Changing an antibody Fv against translation initiation factor IF-1

The target is bacterial translation initiation factor IF-1: MTEHELRTAKVVKNLPNQLFELELGGGKRVKAHLADEMKLKFTRLLPGEEVKVEISPYDPGRGRIISRL

The starting Fv, its heavy (H:) and light (L:) chains each numbered sequentially, is: VH: EVQLVESGGGVVQPGRSLRLSCAASGFTFSSYDMHWVRQAPGKGLEWVAVISDNGGQTYYADSVKGRFTISRDNSKSTLYLQMNNLRAEDTAVYYCARNGIYYDSLGFPSTLIFDYWGQGTLVTVSS VL: QSVLTQPPSVSAAPGQKVTISCSGSSSNIGSFSVSWYQQLPGTAPKLLIYDNNKRPSGIPDRFSGSKSGTSATLGITGLQTGDEADYYCGTDDVNSVYEVFGGGTKLTVL

Modelled complex:
Amino acid sequence: MTEHELRTAKVVKNLPNQLFELELGGGKRVKAHLADEMKLKFTRLLPGEEVKVEISPYDPGRGRIISRL
Amino acid sequence: EVQLVESGGGVVQPGRSLRLSCAASGFTFSSYDMHWVRQAPGKGLEWVAVISDNGGQTYYADSVKGRFTISRDNSKSTLYLQMNNLRAEDTAVYYCARNGIYYDSLGFPSTLIFDYWGQGTLVTVSS
Amino acid sequence: QSVLTQPPSVSAAPGQKVTISCSGSSSNIGSFSVSWYQQLPGTAPKLLIYDNNKRPSGIPDRFSGSKSGTSATLGITGLQTGDEADYYCGTDDVNSVYEVFGGGTKLTVL
């Protein structure tokens, strides 16, 4: 099992394909989708909100948003 | 069988407008983001625009922003491109392309993938 | 200038092997999986390879893909005259909302 990297990020903007552009510490950008639990709640995220995100071990530019902070 | 069929291309003068259509069949159209990609004669592929599956989000290449409008009618399984104020550099074959949906074993969506393309429709902008 | 760099052309004899390179950066190939598209003369592009090395149904196993660091490679073995085409690599980029394409490689089978 690959260890999942869990990071805090700020929402920058919405993207196509139900993705969000996020900014990590140090100015790094990732593209992330909502985790299933958040999709089922119809979660809306606005620019500037902080989230917890899991970073893909295969595609480090991709993430999965698991909660709002 | 997934099929995408473009129509509406032709020869037009600079400054005029054209509307392209892409008829989709063989899949649930409303589940997929859709793109337009163009190819000038003898040149490579250039992404033009994307529209989200429900039509709520659109994005454009800088070269067409403000002049082109992507839209869709999910009840007709049809993608559109309204092209206004056409220029000579817009001369190209225009393809509609489906944004494939693939996931890895950890549930992350794969990289952006154009898994099906139409045959294209030629737009020629000349005086 | 394409964000992804491919050689403009490659050639090889029937039955031989050829490779086509695709060079990018940490923001694209280094961060995302690579796709390859085949465009036969006068036709639309067709997905050839996705997720770096996976083949869609109907693509023979003589087509292969690999990725190392910020570079990707398409391999074609048992080269046939019907393989003459333009080949494009593509991937996502952290700085864009759209797939970035290589400039294309023309394969000639001599």

Every structure here is computed, and every verdict on binding comes from those models rather than from measurement.

For the first mutant, H:Tyr59→Phe with L:Asp92→Glu, the model predicts improved binding. In CDR-H2, the phenylalanine gives up a hydrogen bond to the backbone of target Asn14 but packs along Asn14, Leu15 and Pro16. In CDR-L3, the longer glutamate keeps the salt bridge to target Lys31 and adds one to Arg62. Either change could be responsible, and both pass into the incumbent, the best design so far.

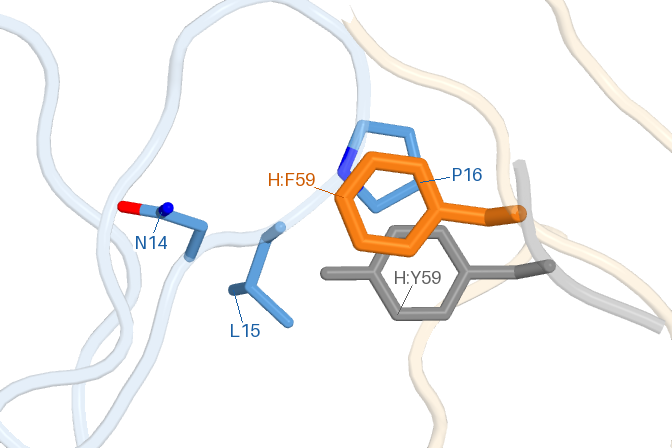
H:Tyr59→Phe beside Asn14, Leu15 and Pro16, with the old side chain gray, the new one orange and target residues blue. Throughout, dashed lines are the polar contacts of just the one model drawn; the description keeps to bonds found in a majority of the models.

The next change is H:Phe108→Arg, and the predicted hold on the target is far looser. This CDR-H3 ring lies across the target's Glu54 to Ser56 and Arg62 to Arg64, whereas the mutant cannot be placed reliably. Arginine probably brings unwelcome charge to a patch already flanked by arginines.

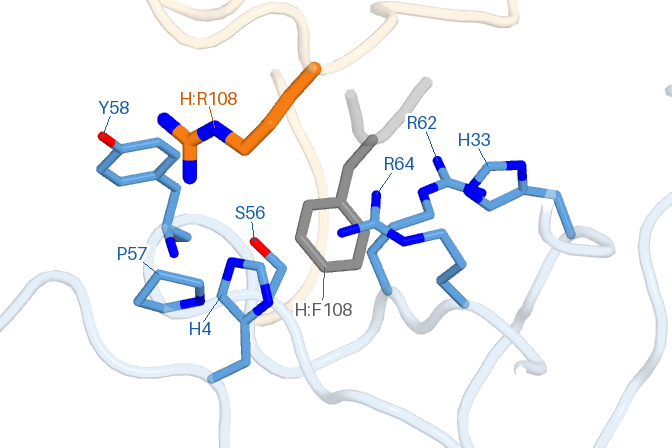
H:Phe108→Arg laid onto the earlier pose, near target His33, Tyr58, Arg62 and Arg64.

If H:Phe108→His is introduced instead, the computed verdict is a severe impairment. Again no dependable pose emerges. A smaller, polar ring apparently cannot replace phenylalanine's broad nonpolar face.

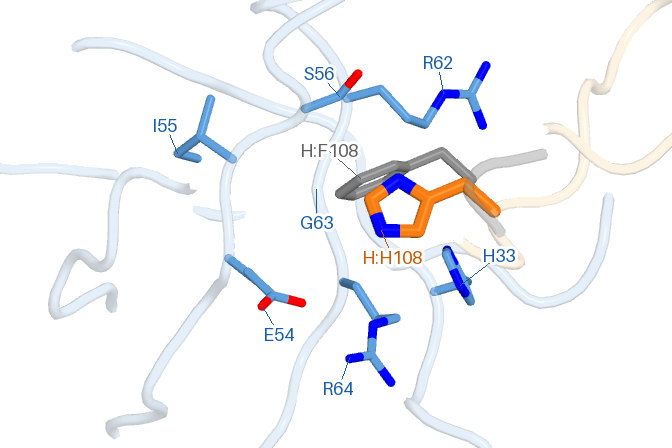
H:Phe108→His among target His33, Glu54, Ser56 and Arg64.

The H:Asp104→Arg change boosts predicted affinity. Both side chains pack against target Tyr58, but arginine also forms a salt bridge with Asp59, plausibly turning repulsion into attraction. Elsewhere in CDR-H3, H:Phe108 takes over Pro57 and Tyr58 from H:Leu106 and leaves Ile55. This mutant becomes the incumbent.

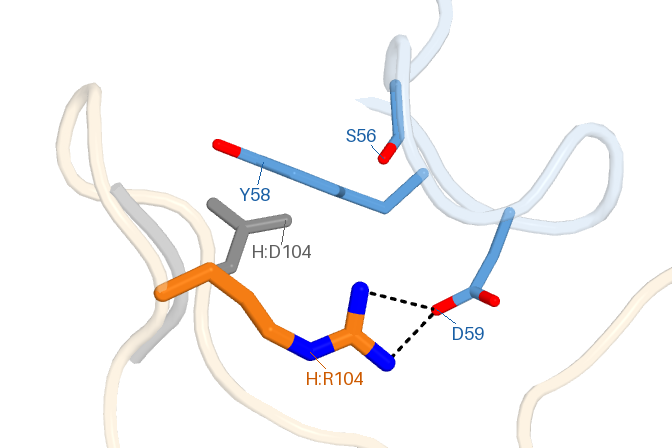
H:Asp104→Arg with target Ser56, Tyr58 and Asp59.

Against that baseline, H:Phe59→Tyr with L:Phe32→Tyr lowers expected affinity. H:Tyr59 recovers its hydrogen bond to the target's Asn14 backbone but stops packing on Asn14 and Leu15. In CDR-L1, L:Tyr32 bonds to the Gly61 backbone and loses Lys31. Both hydroxyls seem to come at the cost of packing, though their effects cannot be separated.

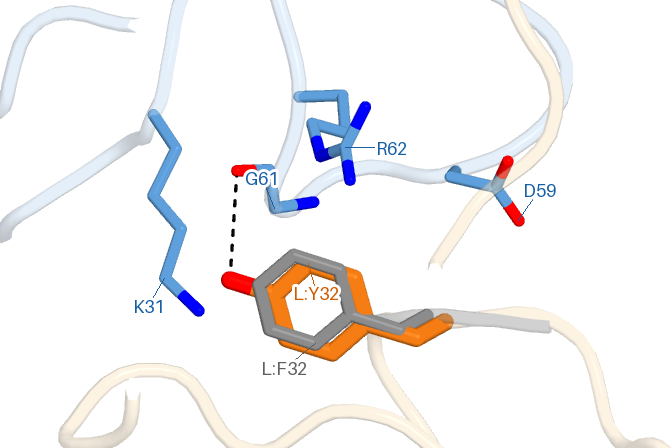
L:Phe32→Tyr with target Lys31, Gly61 and Arg62.

H:Asn99→His is predicted to be affinity-reducing. This CDR-H3 asparagine only grazes target Asn17, and histidine packs against it, while H:Phe59 loses Asn14. The extra bulk may nudge that stretch of the target out of position.

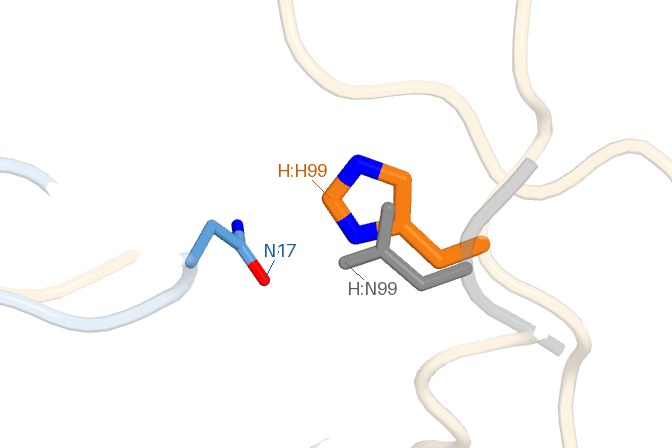
H:Asn99→His next to target Asn17.

For H:Phe108→Gly with H:Leu112→Ile, the model gives badly impaired binding. No trustworthy pose remains. H:Leu112 merely brushes target Asn17 and Arg62, so the likelier cause is removal of the ring that covers Glu54, Ser56, Pro57, Tyr58 and Arg64, although the pair does not prove it.

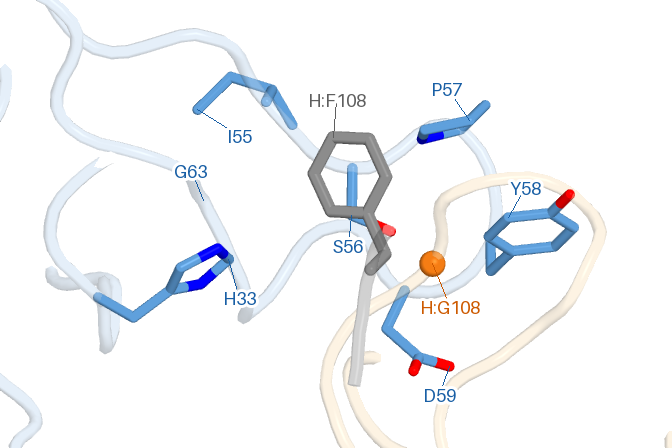
H:Phe108→Gly laid onto the earlier pose, near target His33, Ser56, Pro57 and Tyr58.

With L:Ser33→Asp, the modelled grip is much looser. This CDR-L1 serine hydrogen-bonds to target Asp59 through both backbone and hydroxyl. The mutant's placement is uncertain, but a carboxylate here would face another carboxylate and could not donate the hydroxyl's bond.

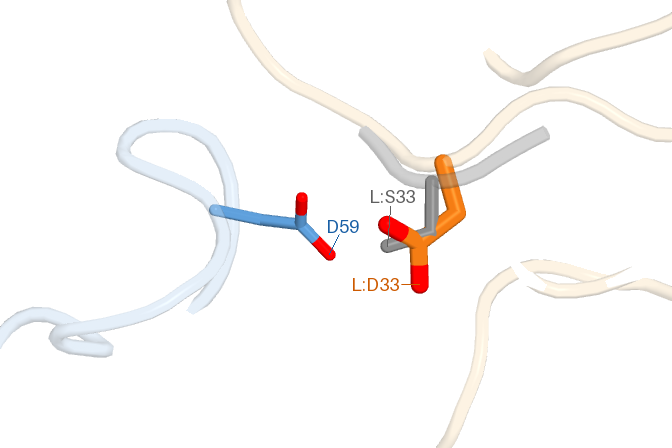
L:Ser33→Asp next to target Asp59.

If L:Ser33→Phe goes in, the prediction is a large impairment. The ring packs on target Tyr58 and Asp59, but both hydrogen bonds disappear, and H:Arg104 and H:Phe108 lose Tyr58. Taken with the aspartate, this suggests a position that needs a small hydrogen-bond donor.

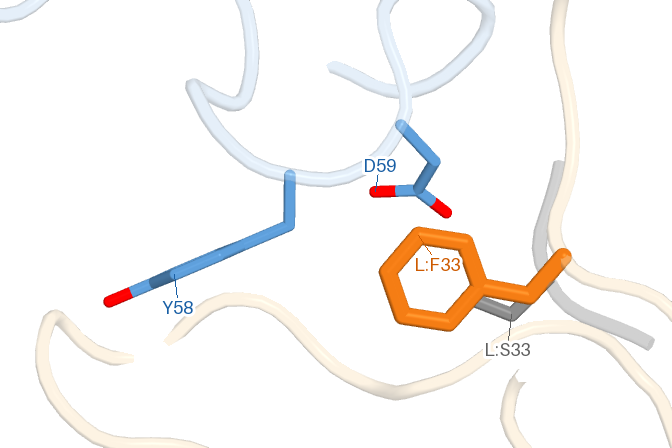
L:Ser33→Phe with target Tyr58 and Asp59.

Combining H:Phe59→Ile and H:Arg104→Lys seriously compromises predicted affinity. Lysine preserves the packing on target Tyr58 and the salt bridge to Asp59. Isoleucine, however, reaches only Pro16, which L:Val97 stops touching as H:Ser52 and H:Gln57 move onto it. Suspicion falls on the missing ring, without clearing the lysine.

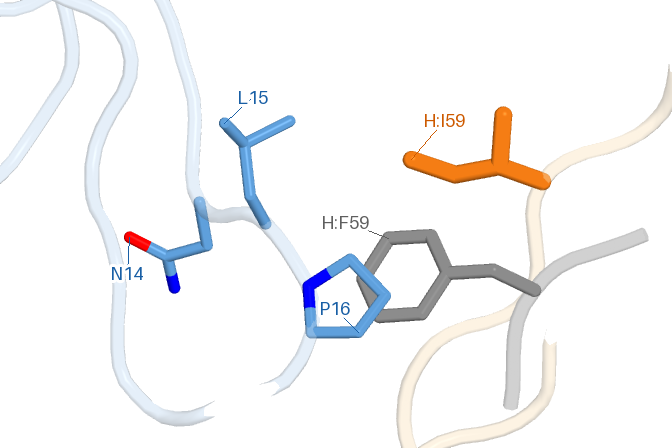
H:Phe59→Ile with target Asn14, Leu15 and Pro16.

Relative to the incumbent, L:Val94→Ile raises computed affinity. Valine in this CDR-L3 position hardly meets target Arg29 and Lys31, while isoleucine packs along Arg29, Val30 and Lys31, and neighbouring L:Asn95 gains a hydrogen bond to Arg29. One extra carbon seems to close a gap against the strand. The change is carried forward.

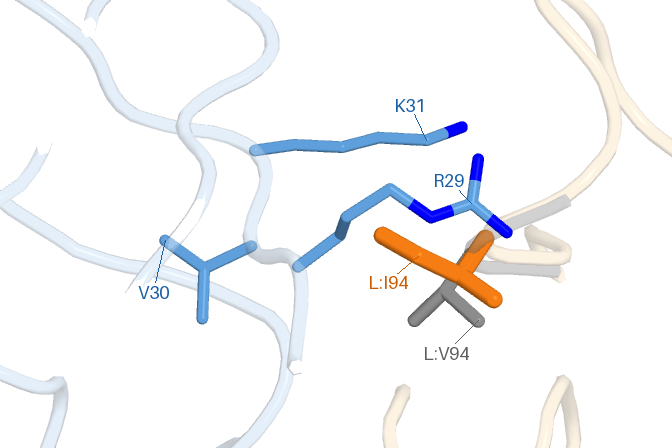
L:Val94→Ile with target Arg29, Val30 and Lys31.

On this new background, H:Asn99→His comes out as affinity-reducing in the model. Here the asparagine hydrogen-bonds to target Asn17, and histidine replaces that bond with simple packing. Both backgrounds suggest that the compact amide fits better.

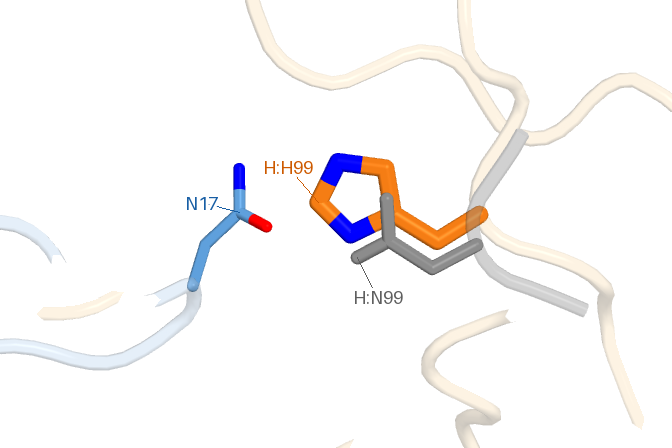
H:Asn99→His beside target Asn17.

The model's answer for H:Pro109→Gln is greatly impaired binding. The proline rests on target His33, and without it the complex has no reliable pose. Because proline restricts the backbone, it may also hold the CDR-H3 turn that presents H:Phe108.

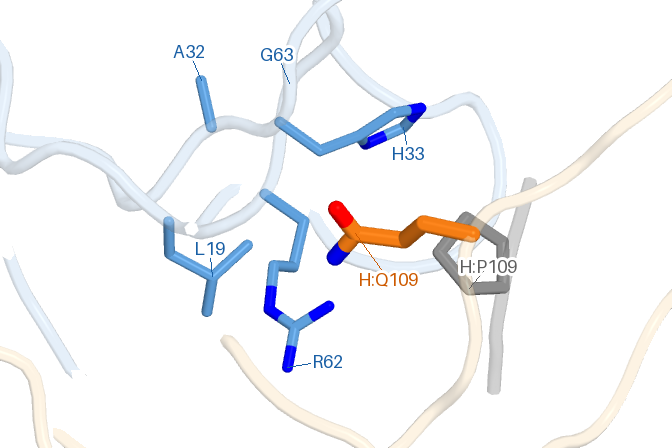
H:Pro109→Gln laid onto the earlier pose, near target Ala32, His33 and Arg62.

Next come H:Phe59→Tyr and L:Asn95→Ser, and the expected hold is far looser. Tyrosine again trades packing on target Asn14 and Leu15 for a bond to the Asn14 backbone. Serine, presumably too short, loses the bond to Arg29. H:Asn99 also loses its bond to Asn17 and L:Ile94 its packing on Lys31, so the damage is spread out and cannot be assigned to one change.

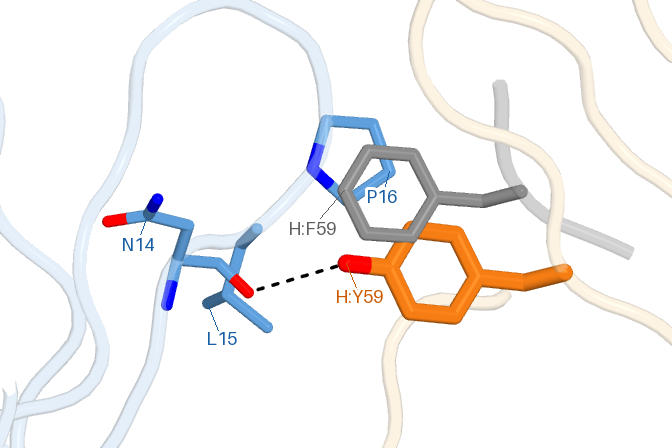
H:Phe59→Tyr with target Asn14, Leu15 and Pro16.

If H:Gln57→Gly and L:Ser31→Ile are introduced, the predicted verdict is impairment. Glycine removes faint CDR-H2 contacts with target Asn14, Leu15 and Gln18. In CDR-L1, isoleucine keeps the backbone-to-backbone bond with Gly61 and adds packing on Pro60 and Gly61. These contacts do not explain the decline.

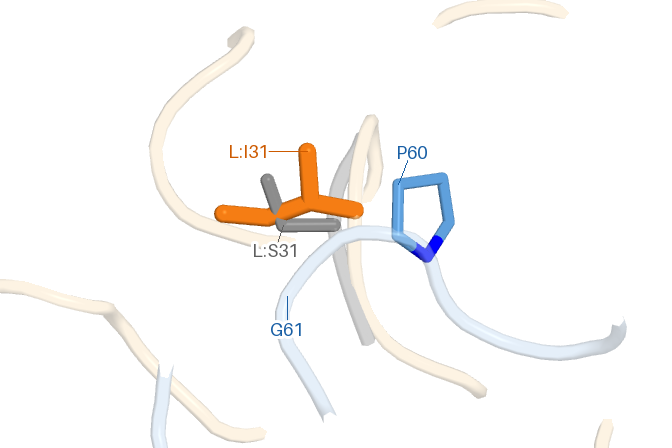
L:Ser31→Ile with target Pro60 and Gly61.

H:Phe59→Ser sharply compromises modelled affinity. Serine only skims target Pro16, where the ring spans Asn14 to Pro16. H:Asn99 loses its bond to Asn17, and new contacts from H:Asp33 and H:Gln57 do not compensate. This single change isolates the position and suggests that broad packing is what matters there.

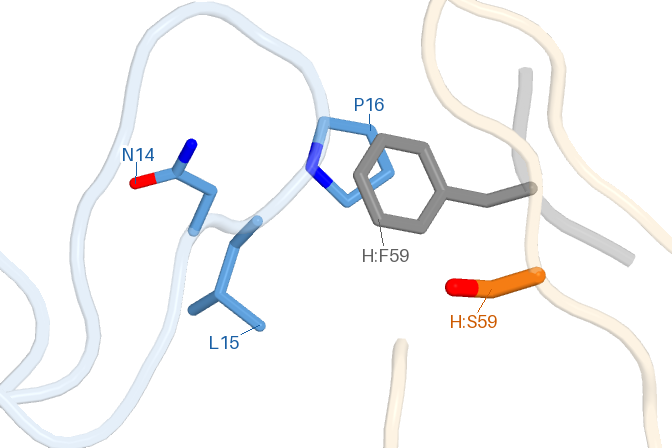
H:Phe59→Ser with target Asn14, Leu15 and Pro16.

Compared with the incumbent, L:Ile94→Tyr greatly lowers predicted affinity. The ring keeps target Arg29 and reaches Gly61, but leaves Val30 and Lys31, and L:Asn95 loses its bond to Arg29. If valine slightly underfills this site, tyrosine appears to overfill it.

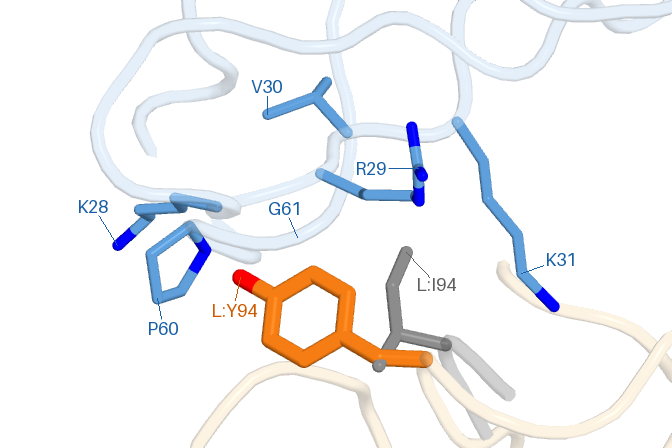
L:Ile94→Tyr with target Arg29, Val30, Lys31 and Gly61.

H:Asp33→Leu is computed to be strongly affinity-reducing. The CDR-H1 aspartate scarcely contacts target Asn17. Leucine packs on it, but the hydrogen bond from H:Asn99 is lost, probably because a nonpolar group now intrudes on a polar site.

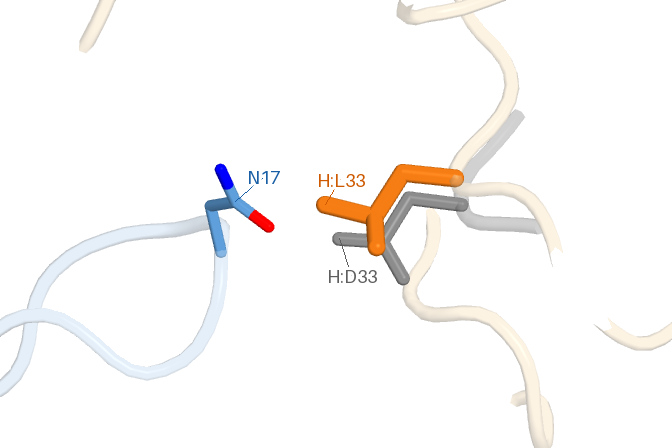
H:Asp33→Leu next to target Asn17.

The best design overall carries H:Tyr59→Phe, H:Asp104→Arg, L:Asp92→Glu and L:Val94→Ile. It is predicted to bind far better than the starting Fv, with a confidently modelled interface.

Its sequence is: VH: EVQLVESGGGVVQPGRSLRLSCAASGFTFSSYDMHWVRQAPGKGLEWVAVISDNGGQTFYADSVKGRFTISRDNSKSTLYLQMNNLRAEDTAVYYCARNGIYYRSLGFPSTLIFDYWGQGTLVTVSS VL: QSVLTQPPSVSAAPGQKVTISCSGSSSNIGSFSVSWYQQLPGTAPKLLIYDNNKRPSGIPDRFSGSKSGTSATLGITGLQTGDEADYYCGTEDINSVYEVFGGGTKLTVL

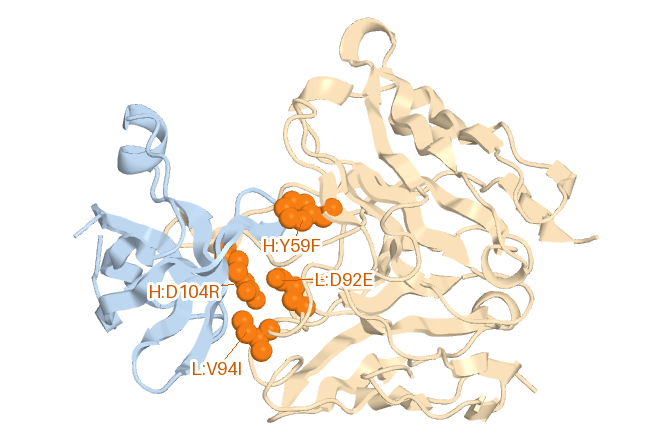
The final complex, with the target pale blue, the binder pale orange and side chains that differ from the start as orange spheres.

The predictions favor a binder that lays phenylalanine on two patches of IF-1: H:Phe108 among target His33, Glu54, Ser56 to Tyr58 and Arg64, with H:Pro109 beside it, and H:Phe59 along Asn14 to Pro16. They favor complementary charge, with H:Arg104 at target Asp59 and, less certainly since it was never tested alone, L:Glu92 between Lys31 and Arg62. Target Asp59 also suits the small donor L:Ser33, and Asn17 suits the polar pair H:Asn99 and H:Asp33. The Arg29 to Lys31 strand prefers a medium aliphatic side chain, L:Ile94, with L:Asn95 bonding alongside.

They argue against shrinking or charging the H:Phe108 ring, shrinking H:Phe59, replacing H:Pro109, placing an acid opposite target Asp59, or adding bulk at L:Ser33, at L:Ile94 or around target Asn17. In these models a new contact is seldom worth having if it displaces a neighbour's packing or hydrogen bond.